Shaping a nanobody to a bacterial PemK-like protein

An isoleucine flanked by two lysines stands on a helix of the target, a bacterial PemK-like protein, and offers a hydrophobic foothold amid charged side chains. The site around it also takes in a short strand and nearby acidic residues. The binder was a nanobody of 113 residues, numbered sequentially along the chain rather than by an antibody scheme. Every structure and outcome here was computed, and none was measured in a binding experiment.

Target sequence: MTISQSQRRPALVIATLEGDDVILCQITSKTIKDNYSISIDDRDFETGSLKQPSNIRPNRLFTADSHIILYRIGNLTKIKINAIIGKVIEIIRK

Starting nanobody: QVQLQESGGGLVQAGGSLRLSCAASGNTFSDDSVGWYRQAPGKEREFVAAIYSGGSTDYADSVKGRFTISRDNAKNTVYLQMNSLKPEDTAVYYCASLYYNYWGQGTQVTVSS

Predicted structure:
């Protein structure tokens, strides 16, 4: 699972699908006041980094063609990825 | 908000056991994912174990089979059971909220040879 730049916005690739599609999760540096947001900072990266601490929004998923991805910013740690996936599953099961 | 407090550290002989606790106050722990990390003098903080909101767990290779992470939602507490302790396990142990990146103050574990 990687953070990639898409349309001049970072997004988390949480899944790759058949036919070059990906499922993406929104990332923002803006303060988010909801119960879904998950914090990320430089300590959460295996490789790469962000310019500033940011929030992953597991409630803001979308599917897109992988060709919209401009480049990879980095990779999150396995531990942070698993925490994020757990939150997505929790939201979906509601 | 979650405030985290570690406890249960101390001095123990090699081969011994300790159980660390990470108690949360404020919001509940039951929907968070929690990690244990450790930092020995002169070394970088390293991952030890995690328990995720769905109940699955991960362990660092160096502690697999010796350490067990668990959660008691009624007590809003996560535990790290440490068995077969080695001098290499000597460190300050921290718990962390993986959703909010809050960290506790740490508890010292010292394993004498």
């Amino acid at each position: 699972m990687t953070i990639s730049q898409s349309q001049r916005r970072p997004a988390l690739v949480i899944a790759t699908l058949e036919g070059d599609d990906v499922i993406l999760c929104q990332i923002t540096s803006k303060t988010i006041k909801d119960n879904y947001s998950i914090s990320i900072d430089d300590r959460d990266f295996e490789t790469g980094s962000l310019k500033q601490p940011s929030n992953i929004r597991p409630n803001r998923l979308f599917t897109a063609d992988s060709h919209i991805i401009l480049y990879r910013i980095g990779n999150l740690t396995k531990i942070k990825i698993n925490a994020i996936i757990g939150k997505v599953i929790e939201i979906i099961r509601k | 908000q979650v405030q985290l407090q570690e406890s249960g550290g101390g001095l123990v002989q090699a081969g011994g056991s300790l159980r660390l606790s990470c108690a949360a106050s404020g919001n509940t722990f039951s929907d968070d994912s929690v990690g244990w990390y450790r930092q020995a003098p002169g070394k970088e903080r390293e991952f030890v174990a995690a328990i995720y909101s769905g109940g699955s767990t991960d362990y660092a290779d160096s502690v697999k089979g010796r350490f067990t992470i668990s959660r008691d939602n009624a007590k809003n507490t996560v535990y790290l059971q440490m068995n077969s302790l080695k001098p290499e396990d000597t460190a300050v142990y921290y718990c962390a909220s993986l959703y909010y990146n809050y960290w506790g103050q740490g508890t010292q574990v010292t394993v004498s040879s």

In the starting model, the nanobody's framework residue F47 lay against that isoleucine, the target's I79. In CDR2, Y52 rested on the target's N82 and A83, while D58 touched I79 and hydrogen-bonded to N82. In CDR3, L98 covered the target's I79 and A83, with a backbone hydrogen bond to K80. Its neighbour Y99 lay on the target's I38, A83 and K87 and paired backbones with S39, and N101 hydrogen-bonded to the target's D41, D44 and K80. In CDR1, S33 met the target's A83. Like charges faced each other where the nanobody's D31 approached the target's E90, and its R45 the target's R43.

All substitutions were in the nanobody. Each variant was built on the best design so far, called the baseline, and compared with it.

The first variant, G54Q with D58E, matched the baseline in silico and was not kept. The longer E58 preserved the hydrogen bond to the target's N82 and reached K78 to form a salt bridge. Q54 brushed the target's G86, where glycine had made no lasting contact, but S33 left the target's A83. The new salt bridge thus came with no net gain.

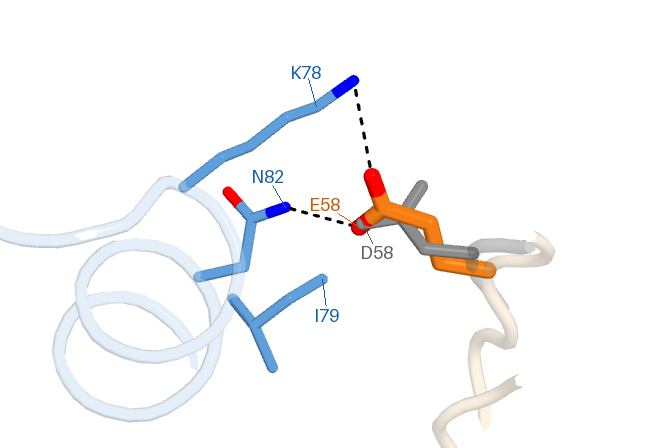
D58E near the target's K78, I79 and N82, with the old side chain gray, the new one orange and target residues blue. Dashes in these pictures mark polar contacts in a single prediction; some don't hold up in repeat predictions, and the text doesn't count them.

Y52S with Y99V underperformed by a wide margin in silico, and no reliable complex emerged. Serine removed the ring that had covered the target's N82 and A83, and valine offered a much shorter reach toward I38, A83 and K87. Either loss of packing could have been responsible.

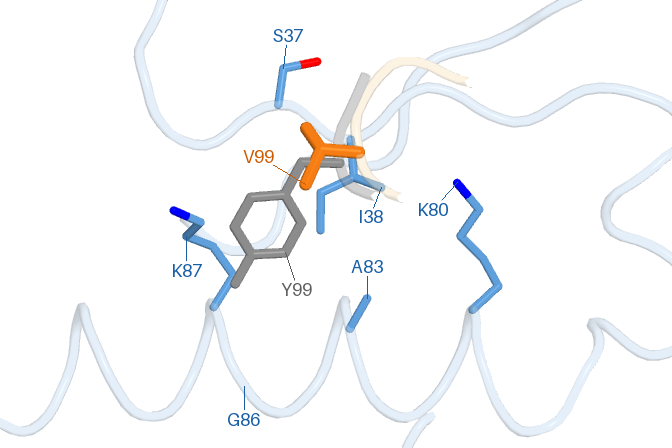
Y99V among the target's S37, I38, K80, A83, G86 and K87.

Combining S33R and Y52I also gave a variant that greatly underperformed, with its placement on the target uncertain. Both original residues had touched the target's small A83. A long, charged arginine may have crowded that spot, and a branched isoleucine may have been a poor stand-in for a flat ring.

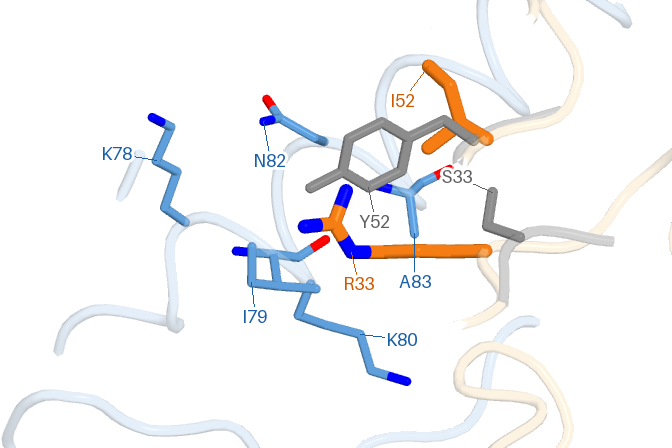
Y52I and S33R, overlaid on the baseline pose, beside the target's K78, I79, K80, N82 and A83.

With Y52Q, D58I and L98F, the design fell far below the baseline in silico and could not be positioned with confidence. Isoleucine could not supply the side-chain hydrogen bond that D58 had made to the target's N82. The other substitutions removed the ring beside N82 and added bulk over I79, so the cause could not be singled out.

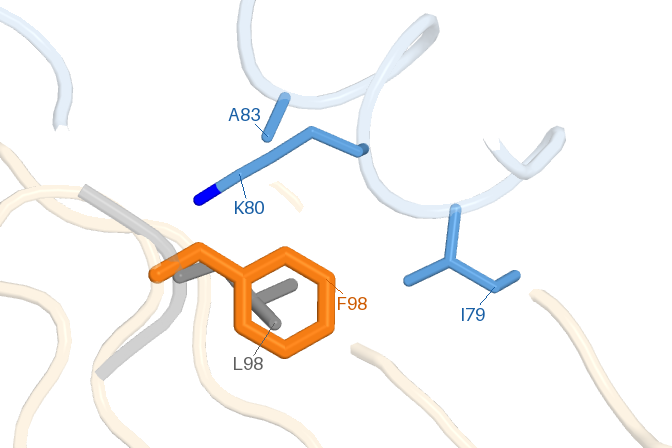
L98F, overlaid on the baseline pose, with the target's I79, K80 and A83.

D58E paired with N101S underperformed plainly. E58 again formed its salt bridge to the target's K78, but S101 gave up the hydrogen bonds to the target's D41, D44 and K80, bonding instead to the backbone of S39 and, through its own backbone, to R43. Elsewhere S53 gained a hydrogen bond to the target's E90, the like-charge pairs separated, and S33 left A83. Since D58E had already appeared in a neutral variant, the loss of asparagine was the likelier cause. Its amide can both donate to carboxylates and accept from lysine, at a reach that serine lacks.

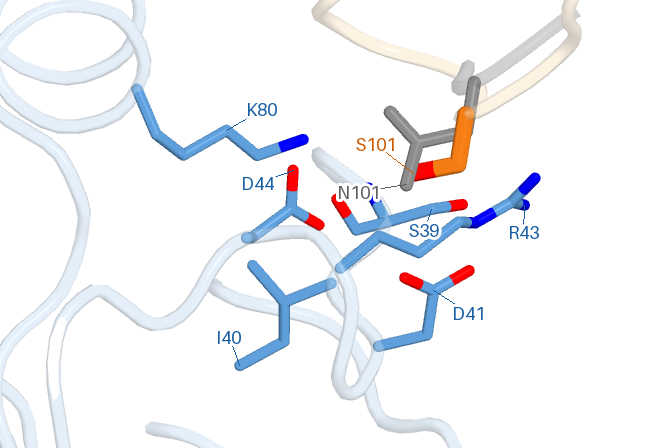
N101S with the target's S39, I40, D41, R43, D44 and K80.

The variant carrying D31N, G54Q and Y99L outperformed the baseline in silico and replaced it. Where D31 had held a negative charge near the target's E90, neutral N31 packed against that glutamate and hydrogen-bonded to it. L99 kept the tyrosine's contacts with the target's I38, A83 and K87 and its backbone bond to S39, so an aromatic ring was dispensable there. Q54 only grazed the target's N82 and G86. Relief of repulsion was a plausible explanation, although no substitution was tested alone.

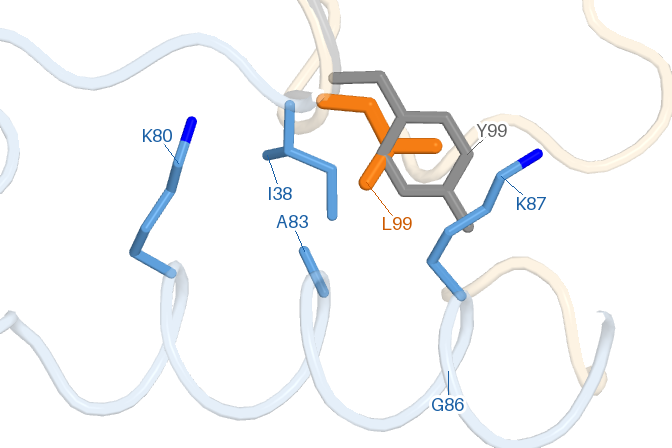
Y99L among the target's I38, K80, A83, G86 and K87.

D58L and Y100T together underperformed the new baseline heavily, and the nanobody shifted on the target. L58 lost the hydrogen bond to the target's N82 and only skimmed K78 and I79. Y100 had lightly touched the target's N35, S37, S39 and K87, whereas T100 grazed just S39, and L99 slipped off K87. The polar link at position 58 may have helped hold the pose.

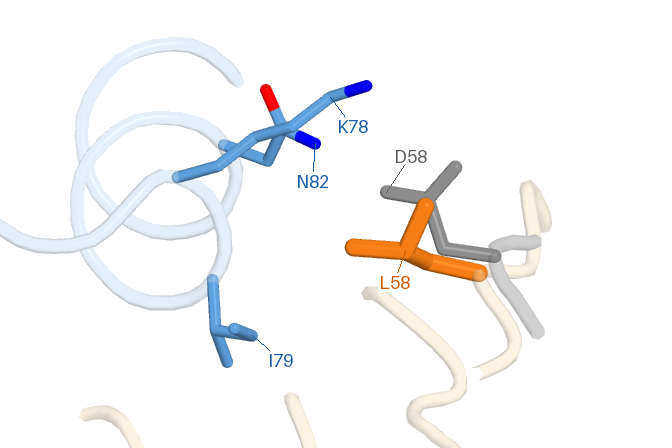
D58L near the target's K78, I79 and N82.

A variant with Y52W and N101E fared far worse in silico, yielding no trustworthy pose. Glutamate brought a negative charge to a position that had hydrogen-bonded to the target's acidic D41 and D44, which probably outweighed any attraction to K80. Tryptophan also demanded more room over the target's N82 and A83.

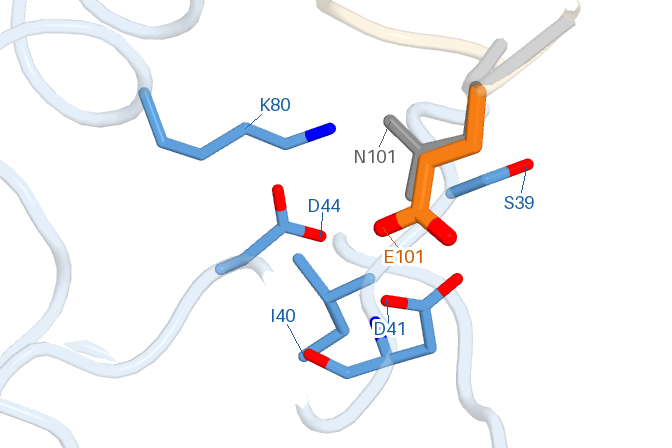
N101E, overlaid on the baseline pose, with the target's S39, I40, D41, D44 and K80.

N31R with L98F likewise underperformed severely and left the complex undefined. Arginine might have been expected to pair with the target's E90, but any such benefit did not rescue the variant. Phenylalanine at 98 had now featured twice in large losses, suggesting that its rigid ring fitted the target's I79 less well than leucine did.

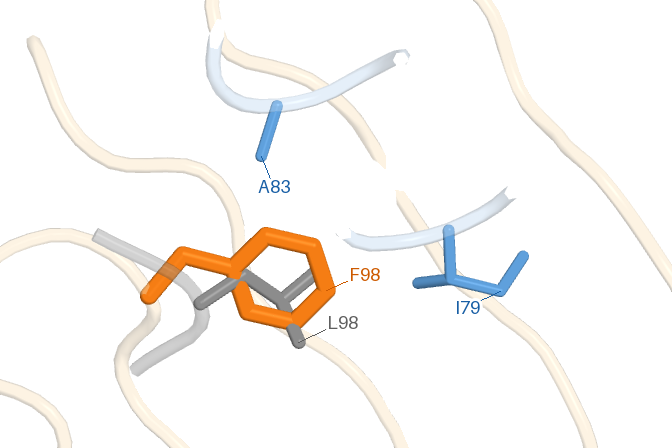
L98F, overlaid on the baseline pose, beside the target's I79 and A83.

The combination of N31Y, Y52V and D58S ranked far beneath the baseline in silico, without a dependable pose. It replaced the amide bonded to the target's E90 and shortened both CDR2 side chains that had met N82. Thinner coverage of the helix was one possible reason.

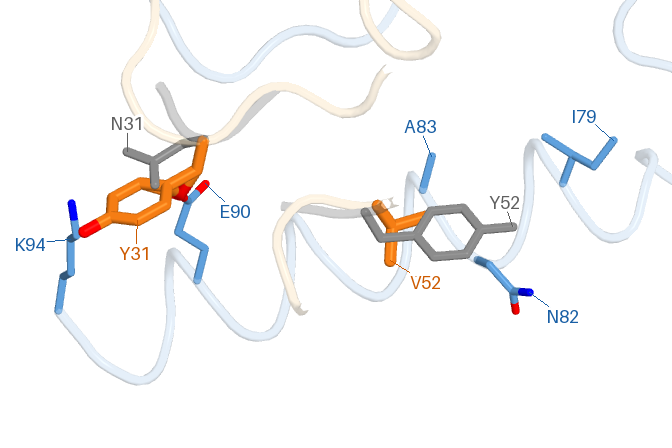
Y52V and N31Y with the target's I79, N82, A83, E90 and K94.

S33T, L99D and N101P produced a variant that underperformed drastically and had no settled position. Aspartate put a charge where leucine had lain on the target's nonpolar I38 and A83. Proline could not reproduce the hydrogen bonds of N101 and would have constrained the CDR3 backbone. These changes obscured any effect of the modest enlargement at 33.

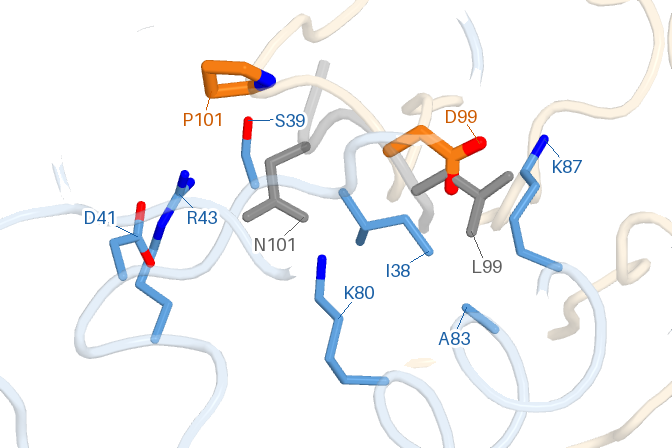
L99D and N101P with the target's I38, S39, D41, R43, K80, A83 and K87.

Introducing Y52R and S53R led to another large drop in silico, with no credible complex. The tyrosine packing on the target's N82 and A83 was replaced, and S53, which had only brushed G86 and K87, became long and charged. Adjacent arginines may have been unwelcome on a helix already bearing several lysines, despite the target's nearby E90.

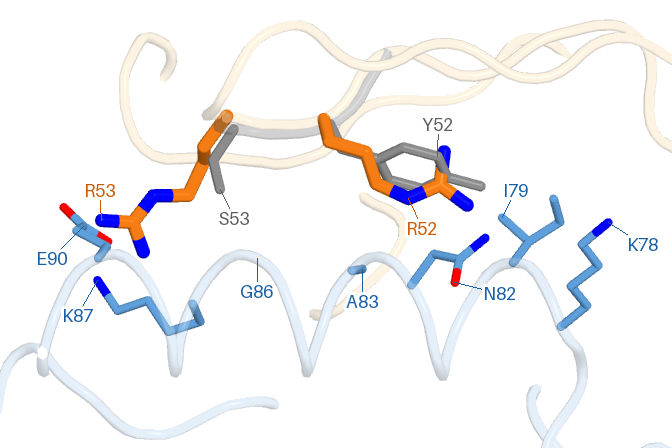
Y52R and S53R, overlaid on the baseline pose, with the target's K78, I79, N82, A83, G86, K87 and E90.

The variant with A50T, L98E and Y100F underperformed by a long way, and its pose was unresolved. A50 and Y100 had made only glancing contacts, while L98 had sat squarely on the target's I79. A carboxylate against that hydrophobic side chain was therefore the most obvious suspect.

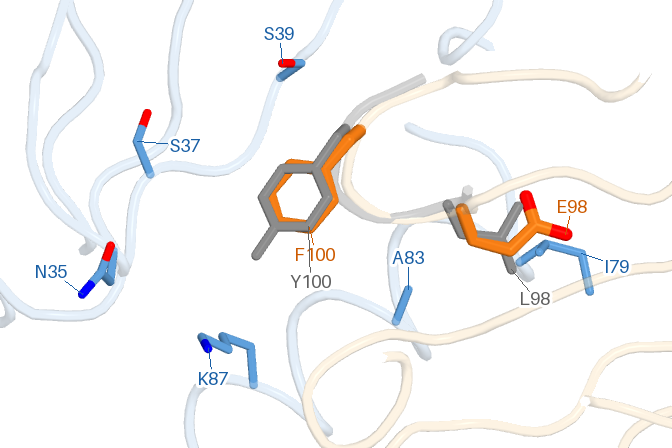
L98E and Y100F with the target's N35, S37, S39, I79, A83 and K87.

Y52F, D58N and Y100N together fell well short in silico, again a large loss with no reliable pose. The first two were conservative, removing only a hydroxyl and a charge beside the target's N82, while the third shrank a peripheral residue. The baseline's contacts did not readily explain so steep a fall.

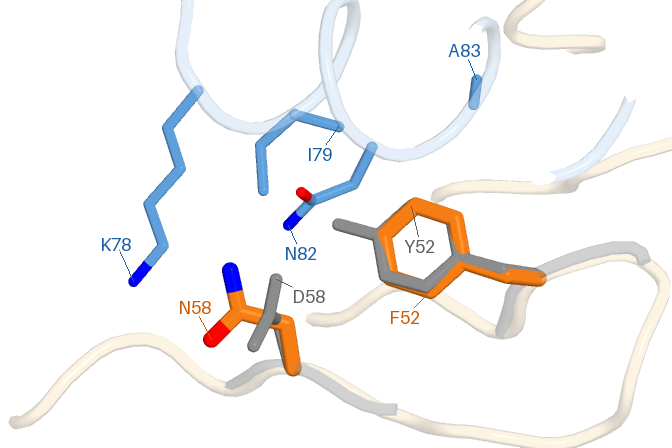
Y52F and D58N, overlaid on the baseline pose, near the target's K78, I79, N82 and A83.

S33W with D58N also underperformed greatly and could not be placed securely. Tryptophan may have been too large for the space that serine occupied against the target's A83. The recurrence of D58N raised a second possibility, that position 58 needed its negative charge near the target's K78.

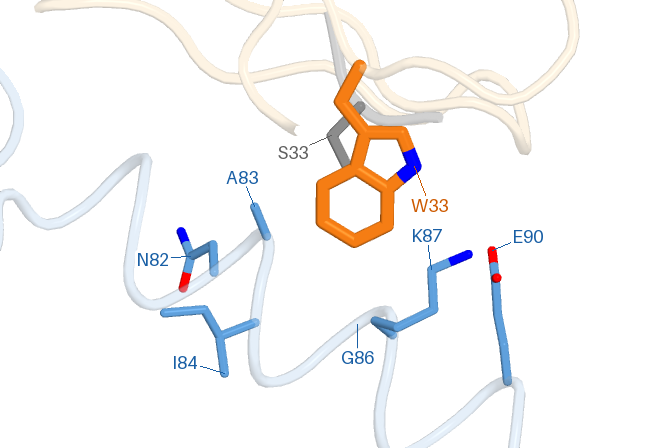
S33W with the target's N82, A83, I84, G86, K87 and E90.

When D58E was combined with Y100K, the variant outperformed the baseline in silico and took its place. E58 formed the salt bridge to the target's K78 and kept the hydrogen bond to N82, though it no longer packed on I79. K100 exchanged the tyrosine's diffuse contacts for a hydrogen bond to the backbone of the target's S37. Because earlier variants with D58E had brought no gain, the lysine or the combination may have made the difference.

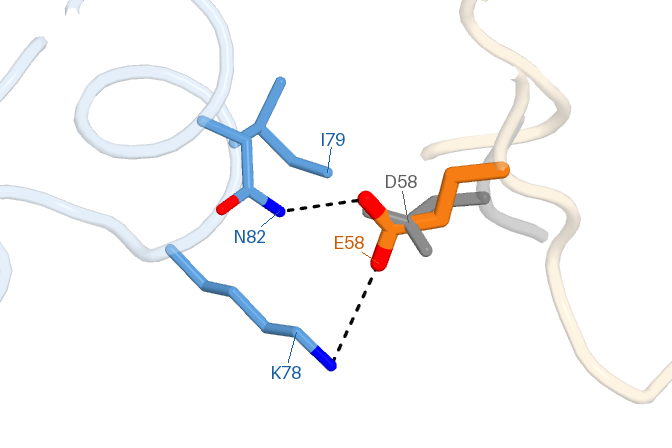
D58E beside the target's K78, I79 and N82.

E58L with N101Y underperformed this baseline sharply and gave no convincing complex. Leucine could make neither the salt bridge to the target's K78 nor the hydrogen bond to N82. Tyrosine put a bulky ring where a compact amide had linked the target's D41, D44 and K80, so polar anchors in both loops were disturbed at once.

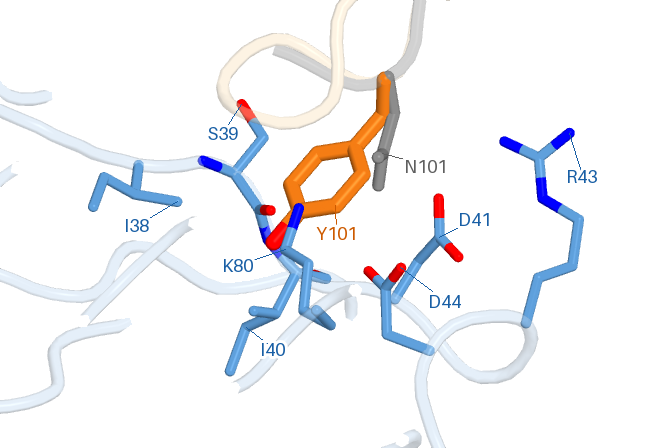
N101Y, overlaid on the baseline pose, with the target's I38, S39, I40, D41, R43, D44 and K80.

F29L with S53V outperformed the baseline in silico and was kept. S53 had merely brushed the target's G86, K87 and E90, whereas V53 packed against K87 and E90, whose hydrocarbon stems can accommodate a small nonpolar group. Position 29 made no lasting target contact before or after, which pointed to the valine, although an indirect effect on CDR1 remained possible. The gain came even though N31 lost its contacts with the target's E90 and S33 left A83.

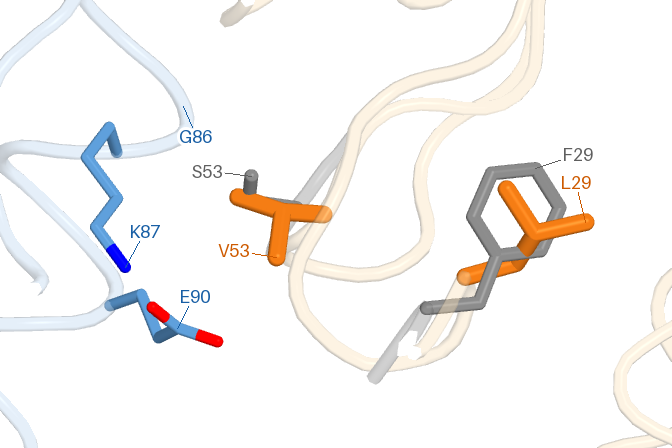
S53V and F29L, shown with the target's G86, K87 and E90.

This variant was the best overall. It carried F29L, D31N, S53V, G54Q, D58E, Y99L and Y100K, and it far outperformed the starting nanobody in silico, with a confidently predicted interface. In its model, Q54 packed on the target's G86 and I89, and E58 retained the hydrogen bond to N82, though the salt bridge to K78 was no longer evident.

Final nanobody: QVQLQESGGGLVQAGGSLRLSCAASGNTLSNDSVGWYRQAPGKEREFVAAIYVQGSTEYADSVKGRFTISRDNAKNTVYLQMNSLKPEDTAVYYCASLLKNYWGQGTQVTVSS

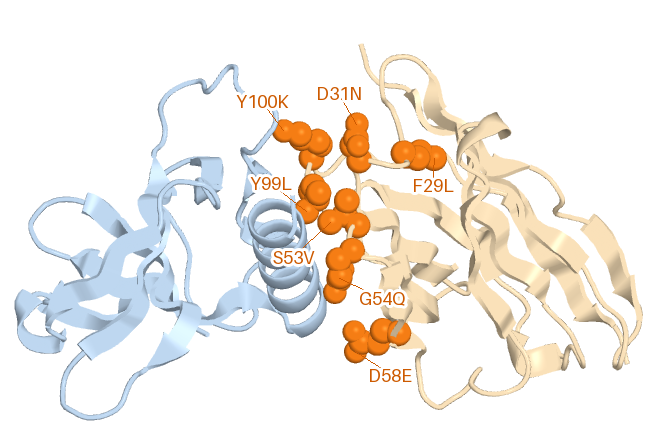
The final complex, with the target pale blue, the nanobody pale orange and the side chains that differ from the start as orange spheres.

For this target, the predictions favored a hydrophobic core ringed by well-matched polar groups. The nanobody's F47 and L98 covered the target's I79, Y52 lay on N82 and A83, and L99 covered I38 and A83 while pairing backbones with S39. Around them, the models favored asparagine at nanobody position 101 for the target's D41, D44 and K80, and an acidic residue at 58 for N82. At the edges, the improved designs had a neutral residue at 31, valine at 53 against the target's K87 and E90, and lysine at 100 reaching the backbone of S37.

The predictions disfavored variants that replaced the nanobody's Y52, L98 or N101, removed the acid at 58, enlarged S33, or put valine or aspartate at 99. Since substitutions always came in groups, these were patterns rather than isolated effects. The computed gains came from preserving the central contacts and refining the rim.